Engineer: The site is a stretch of loop and strand with acidic side chains, exposed backbone and a few hydrophobic groups. How does a nanobody grip a surface that water already suits so well? The target is an alpha-L-fucosidase C-terminal domain-containing protein from Pricia antarctica.

Target sequence: MKFHFKQGESVRYTKKKDSPSIYAVSLERPKGTMVLDHIQPTEDSQIFMLGYDQPLSYQFTEKKGLVIDITEEVLNTVGESYAYAFKIKGYERN

Starting nanobody: QVQLVESGGGLVQPGGSLRLSCAASGSISRINTMGWYRQAPGEQRESVASMSRKGTTEYADSVKGRFTISRDNAKNTVALQMNSLKPEDTAVYYCHAIVYVGYRGIVYWGQGTQVTVSS

In silico complex, binder last:
């Protein structure tokens, strides 16, 4: 069973019931950062953009949400797409 | 600031073994995940093995049963025992760590160590 919800018009979250990972799918290409405001990281979180096999740096504040750093190298490697997916391993819902 | 220092690369014949080691130093309060990536010429850097602070491991399918990751949280070190090496394992191997500070997960990389598997 999947669990999903929205962030505005362009971001959807999906998760299988017992998975430690959640996916956030953006319909818009990120510019330098990706902001997710419905989840926060845990001590052991790893964050990936699908298409780029290396973990990404991030930070969280209550005011800004989860801010994922996305370099030009990452975007060039992922390329252009109609949707951009992020995997967050280890998270808590806000 | 955090530094990762790698060692243990080299040239080995197919079927041989190498052990990579990586130590993290600097102003470190906590290291989350440590692990190893590798990159062959003309390819994207790819995950090889990782271990969380709690000891949960993940391995690339191509190395399962041949490579073993280990970690010493007290010394902030991670090692990769590589057995039954194949020419396809030839790459630069990079240590990585995610350091968690004040809700920041900051990814650090080592400089890389060359592993060459050739007769």

Analyst: It has to replace that water with well-placed partners. In the starting model, its CDR1 and CDR2 loops meet the target around Glu43 and Asp44, CDR3 runs alongside target residues Pro55 to Phe60, and the framework covers target Gln54 and Pro55. Numbering is sequential along each chain. Every structure and binding effect here comes from computation, with none measured.

Engineer: Each trial is compared with the parent, the best design so far. In CDR3, Val107 rests against target Pro55 and Leu56, and its backbone hydrogen-bonds to target Ser57. Does Val107 to Leu hurt or help?

Analyst: It hurts predicted binding. No reliable bound arrangement emerges, so I can only infer that the longer side chain fits poorly.

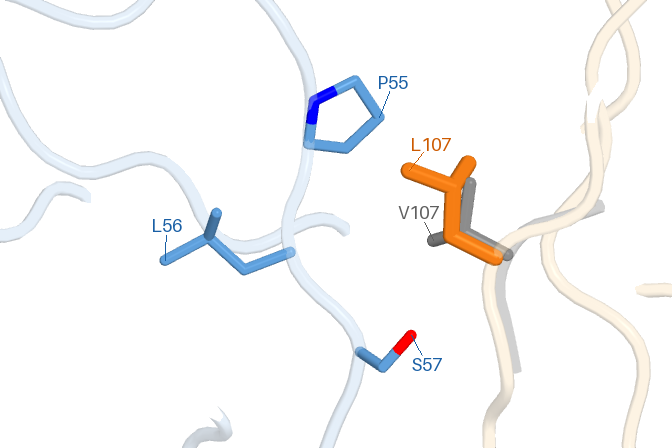
Val107 to Leu near Pro55, Leu56 and Ser57, with the old side chain gray, the new one orange and target residues blue. Each close-up shows one of several predicted models, with close polar atoms joined by dashes; only those that persist from model to model count as bonds in the text.

Engineer: Does Val107 to Tyr, at that same spot, enhance binding?

Analyst: No, it is predicted to reduce binding, and the complex is again uncertain. Both replacements are larger than valine and lack its beta branch, so a compact, strand-favoring residue may suit this position.

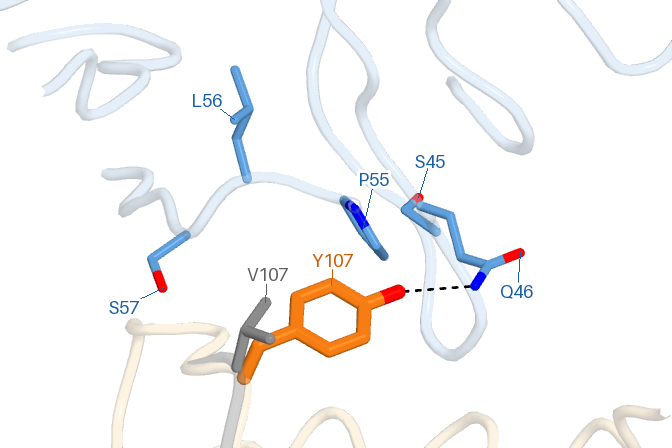
Val107 to Tyr, with target Ser45, Gln46, Pro55, Leu56 and Ser57.

Engineer: Thr33 in CDR1 lies against target Gln46. What would you anticipate from Thr33 to Glu?

Analyst: Essentially no change in modelled binding, so threonine stays. Glutamate only grazes Gln46, while binder Tyr100 picks up contact with target Pro41. The shifts may offset each other.

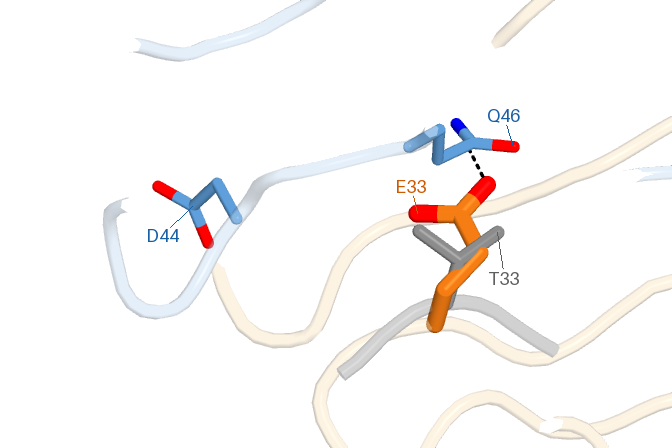
Thr33 to Glu beside target Asp44 and Gln46.

Engineer: Arg104 in CDR3 lies along target Gln59 and hydrogen-bonds to it. Would Arg104 to Phe make a stronger or weaker candidate?

Analyst: Weaker, the prediction suggests, with no dependable placement on the target. A phenyl ring cannot offer arginine's hydrogen bonds, which may be part of the cost.

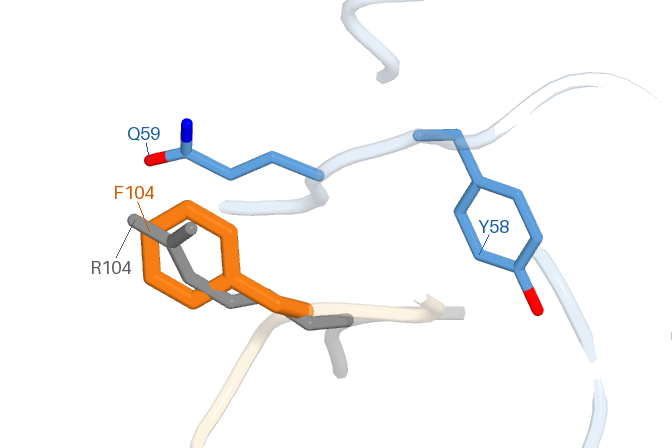
Arg104 to Phe near target Tyr58 and Gln59.

Engineer: And Arg104 to Pro, facing the same Gln59: does that hurt or help?

Analyst: It hurts in the model, which cannot settle on a complex. Proline removes the long polar side chain and constrains the backbone, perhaps disturbing the neighboring binder residues that pair with the target's strand.

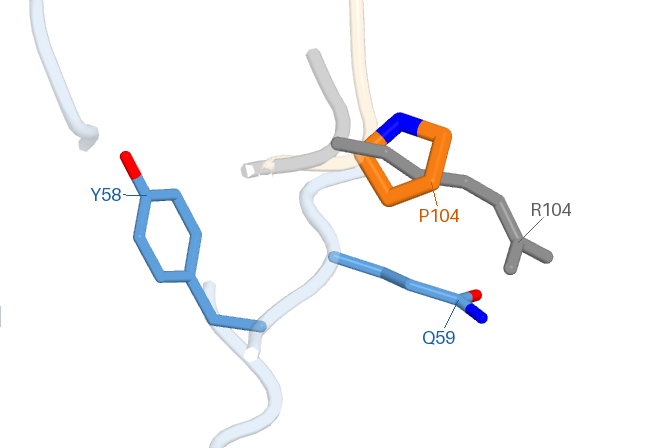
Arg104 to Pro near target Tyr58 and Gln59.

Engineer: Tyr100 in CDR3 only brushes target Pro41 and Tyr58. Does Tyr100 to Arg enhance binding?

Analyst: Yes, predicted binding improves, and this becomes the parent. Arg100 hydrogen-bonds to the backbone of target Thr42. Its flexible length probably reaches a partner that the ring missed, and positive charge should suit this acidic loop.

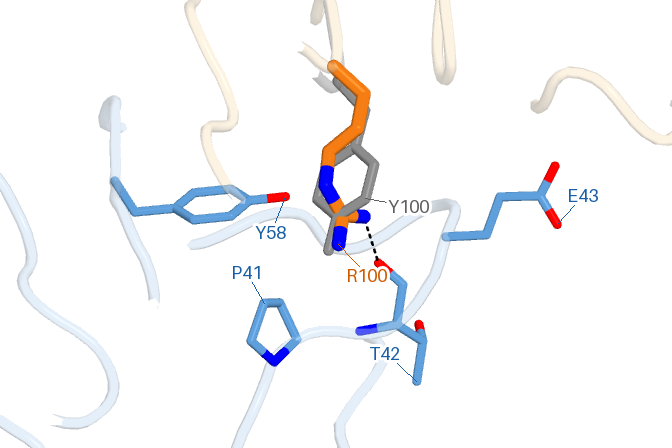
Tyr100 to Arg among target Pro41, Thr42, Glu43 and Tyr58.

Engineer: Tyr103, also in CDR3, packs against target Phe60, and their backbones share a hydrogen bond. What do you expect from Tyr103 to Gly?

Analyst: A computed improvement, so Gly103 is carried forward with Arg100. The backbone bond survives without the ring, and Arg100 now leans on target Tyr58. Glycine's freedom may let the loop settle more comfortably.

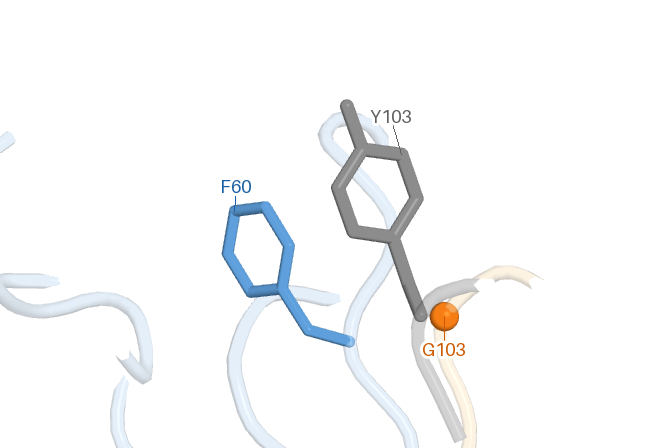
Tyr103 to Gly beside target Phe60.

Engineer: In this parent, Thr33 is only just in touch with target Asp44 and Gln46. Is Thr33 to Lys a stronger or weaker candidate?

Analyst: Much weaker, by prediction, and no trustworthy complex forms. Nearby Asp44 doesn't guarantee a salt bridge. Lysine's charge may end up confined without a partner, though there are no reliable contacts to check.

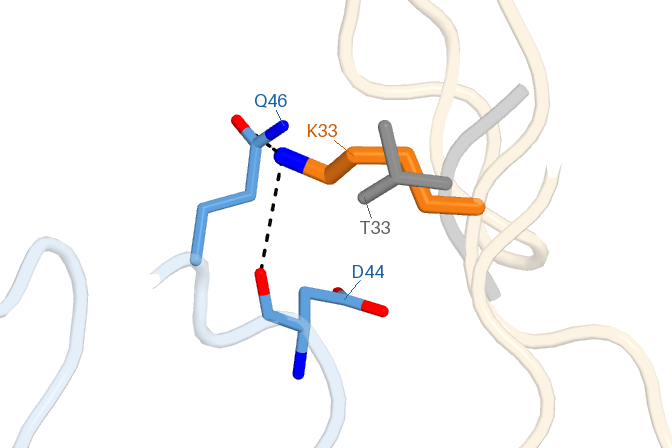
Thr33 to Lys beside target Asp44 and Gln46.

Engineer: Arg104 now rests on target Gln59 without the hydrogen bond. Does Arg104 to Phe hurt or help in this setting?

Analyst: It still hurts predicted binding. Phenylalanine keeps the packing against Gln59, so the contacts don't explain the loss. Arginine's charge or its tolerance of water may matter.

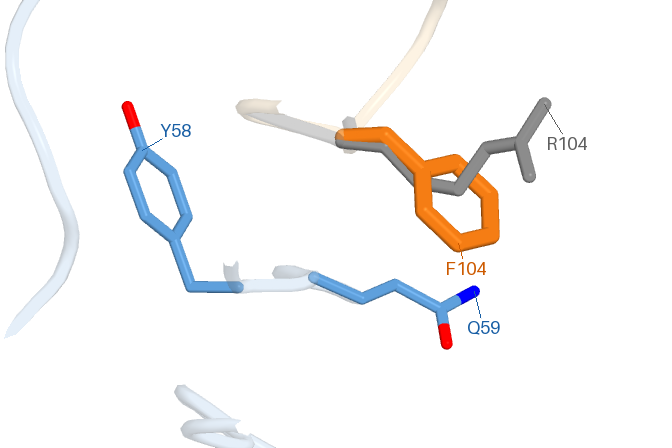
Arg104 to Phe alongside target Tyr58 and Gln59.

Engineer: Ser50 in CDR2 makes glancing contact with target Gln46. Does Ser50 to Asp enhance binding?

Analyst: No, modelled binding falls. Aspartate gains a hydrogen bond to Gln46, but binder Asn32 loses its packing against target Asp44. The new bond probably fails to repay the cost of stripping water from a carboxylate near an acidic surface.

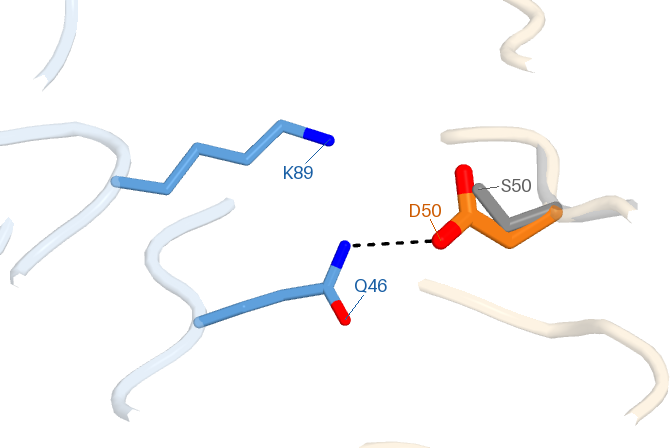
Ser50 to Asp, with target Gln46 and Lys89.

Engineer: Lys54 in CDR2 skims target Glu43 and Asp44. What would you anticipate from Lys54 to Arg?

Analyst: Essentially no predicted change, so lysine remains. Arginine just skims Asp44. Swapping one positive group for another probably matters little at the edge of the interface.

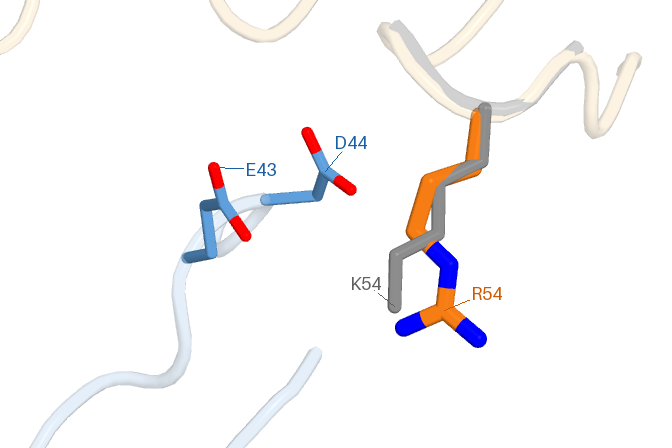
Lys54 to Arg near target Glu43 and Asp44.

Engineer: Asn32 in CDR1 hydrogen-bonds to the backbone of target Glu43 and sits against both Glu43 and Asp44. Would Asn32 to Lys be stronger or weaker?

Analyst: Far weaker, it seems from the prediction, with no credible binding position. The charge looks complementary, but lysine may be too long for a spot so close to the target's backbone.

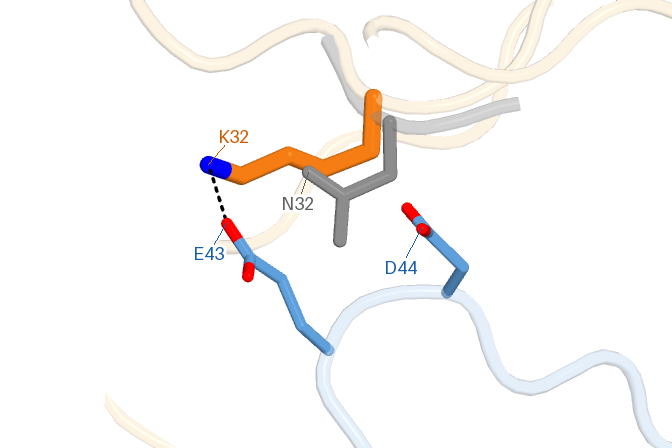
Asn32 to Lys beside target Glu43 and Asp44.

Engineer: Does Asn32 to Phe, against those same acidic residues, hurt or help?

Analyst: It hurts badly in the model. The ring still contacts Glu43 and Asp44, but the hydrogen bond is gone. It probably crowds the loop and shields polar groups from water while offering them little in return.

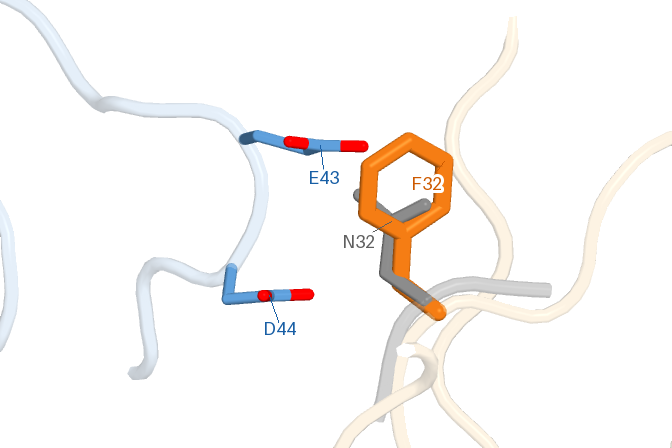
Asn32 to Phe beside target Glu43 and Asp44.

Engineer: Arg100 currently hydrogen-bonds to the backbones of target Thr42 and Glu43 and lies against target Tyr58. Does Arg100 to Tyr enhance binding?

Analyst: No, it sharply reduces predicted binding. Tyrosine loses those bonds and scarcely reaches Tyr58, and binder Asn32 slips off target Asp44. That supports reading arginine as an anchor, with Gly103 present as well.

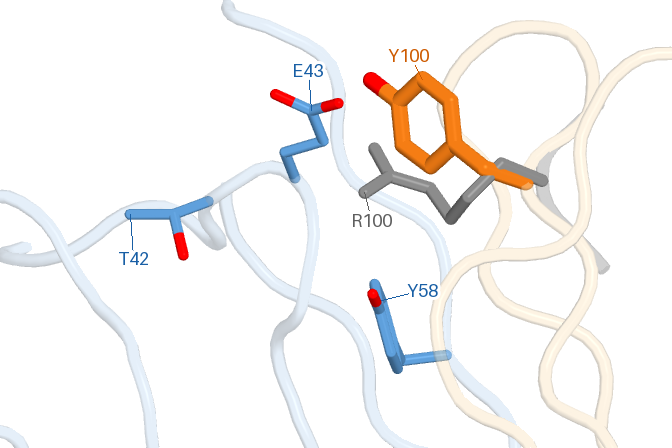
Arg100 to Tyr among target Thr42, Glu43 and Tyr58.

Engineer: Thr33 still has only its light contact with target Asp44 and Gln46. What would you expect from Thr33 to Tyr?

Analyst: About the same computed binding, so the parent stands. Tyrosine packs against both and hydrogen-bonds to Gln46 and the Asp44 backbone. However, binder Asn32 stops packing against target Glu43 and Asp44. The gains may be offset by the cost of accommodating the ring.

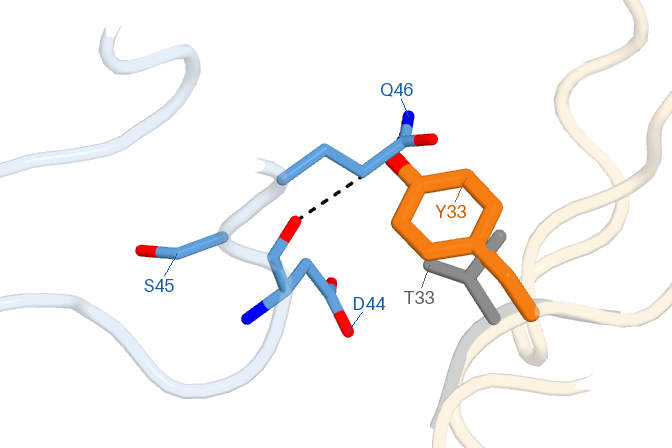
Thr33 to Tyr, with target Asp44, Ser45 and Gln46.

Engineer: From that same light contact, would Thr33 to Ile be stronger or weaker?

Analyst: Stronger, the model suggests, and Ile33 joins the parent. It packs against target Asp44, although Asn32 again loses its packing and Arg100 loses its bond to the target's Glu43 backbone. The contacts alone don't explain the gain. Isoleucine may fill the space while keeping threonine's beta branch, which glutamate, lysine and tyrosine all lack.

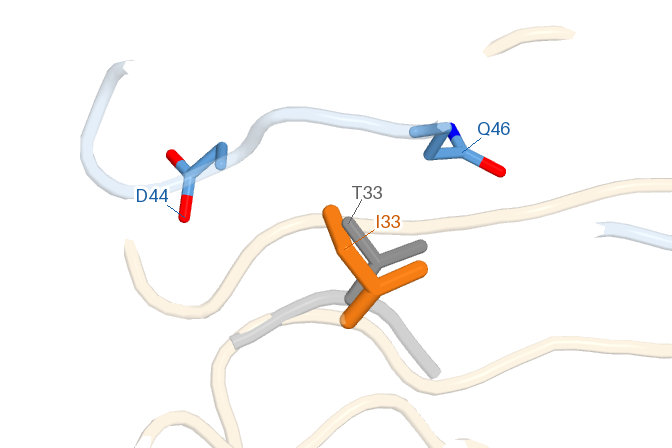
Thr33 to Ile beside target Asp44 and Gln46.

Engineer: That leaves Asn32 with its hydrogen bond to the backbone of target Glu43. Does Asn32 to Ser hurt or help?

Analyst: It helps predicted binding and is kept. Serine hardly touches target Glu43 and Asp44, but Arg100 regains its bond to the Glu43 backbone, packs against that residue and forms a salt bridge with it. Binder Gln44 loses contact with target Thr77. A smaller residue probably makes room for the arginine, consistent with the losses from bulky lysine and phenylalanine.

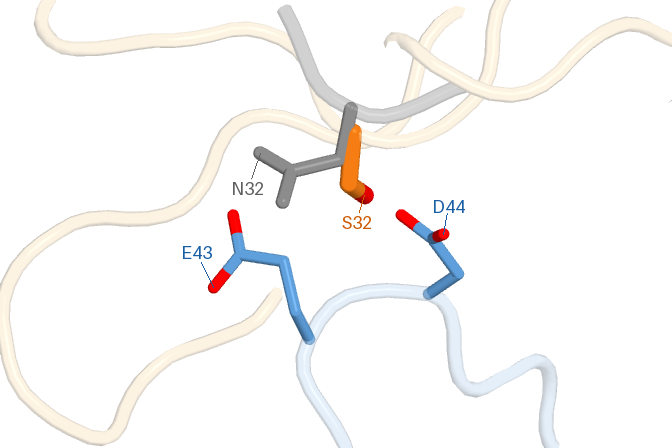
Asn32 to Ser beside target Glu43 and Asp44.

Engineer: Which design comes out best overall?

Analyst: The one with the mutations Tyr100 to Arg, Tyr103 to Gly, Thr33 to Ile and Asn32 to Ser. It is predicted to bind far better than the start, and its interface is modelled with confidence.

Final nanobody: QVQLVESGGGLVQPGGSLRLSCAASGSISRISIMGWYRQAPGEQRESVASMSRKGTTEYADSVKGRFTISRDNAKNTVALQMNSLKPEDTAVYYCHAIVRVGGRGIVYWGQGTQVTVSS

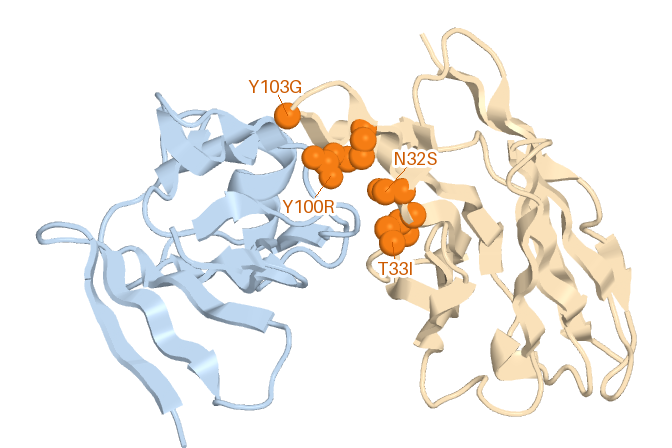
The whole final complex, with the target pale blue, the binder pale orange and side chains that differ from the start as orange spheres.

Engineer: So what does this target want from a binder?

Analyst: At the acidic loop, the predictions favor arginine at binder position 100, reaching the target's Thr42 and Glu43 backbone and pairing with the Glu43 carboxylate, which binder Arg30 also engages. They favor small serine at 32 and branched, nonpolar isoleucine at 33, which ends up against target Asp44 and Gln46.

Along the strand, they favor backbone pairing from binder Gly103 and Gly105 to target Phe60 and Tyr58, with arginine at 104 and compact valine at 107. Other contacts are modelled but untested by mutation: binder Tyr37, Arg45 and Trp109 cover the target's Gln54 and Pro55 patch, and binder Glu58 pairs with target Lys89.

The predictions argue against bulk at binder positions 32 and 107, lysine at 33, aspartate at 50, tyrosine at 100, and phenylalanine or proline at 104. Positive charge appears to pay only where it fits and reaches a partner, and an added hydrogen bond is worth judging by what happens to its neighbors.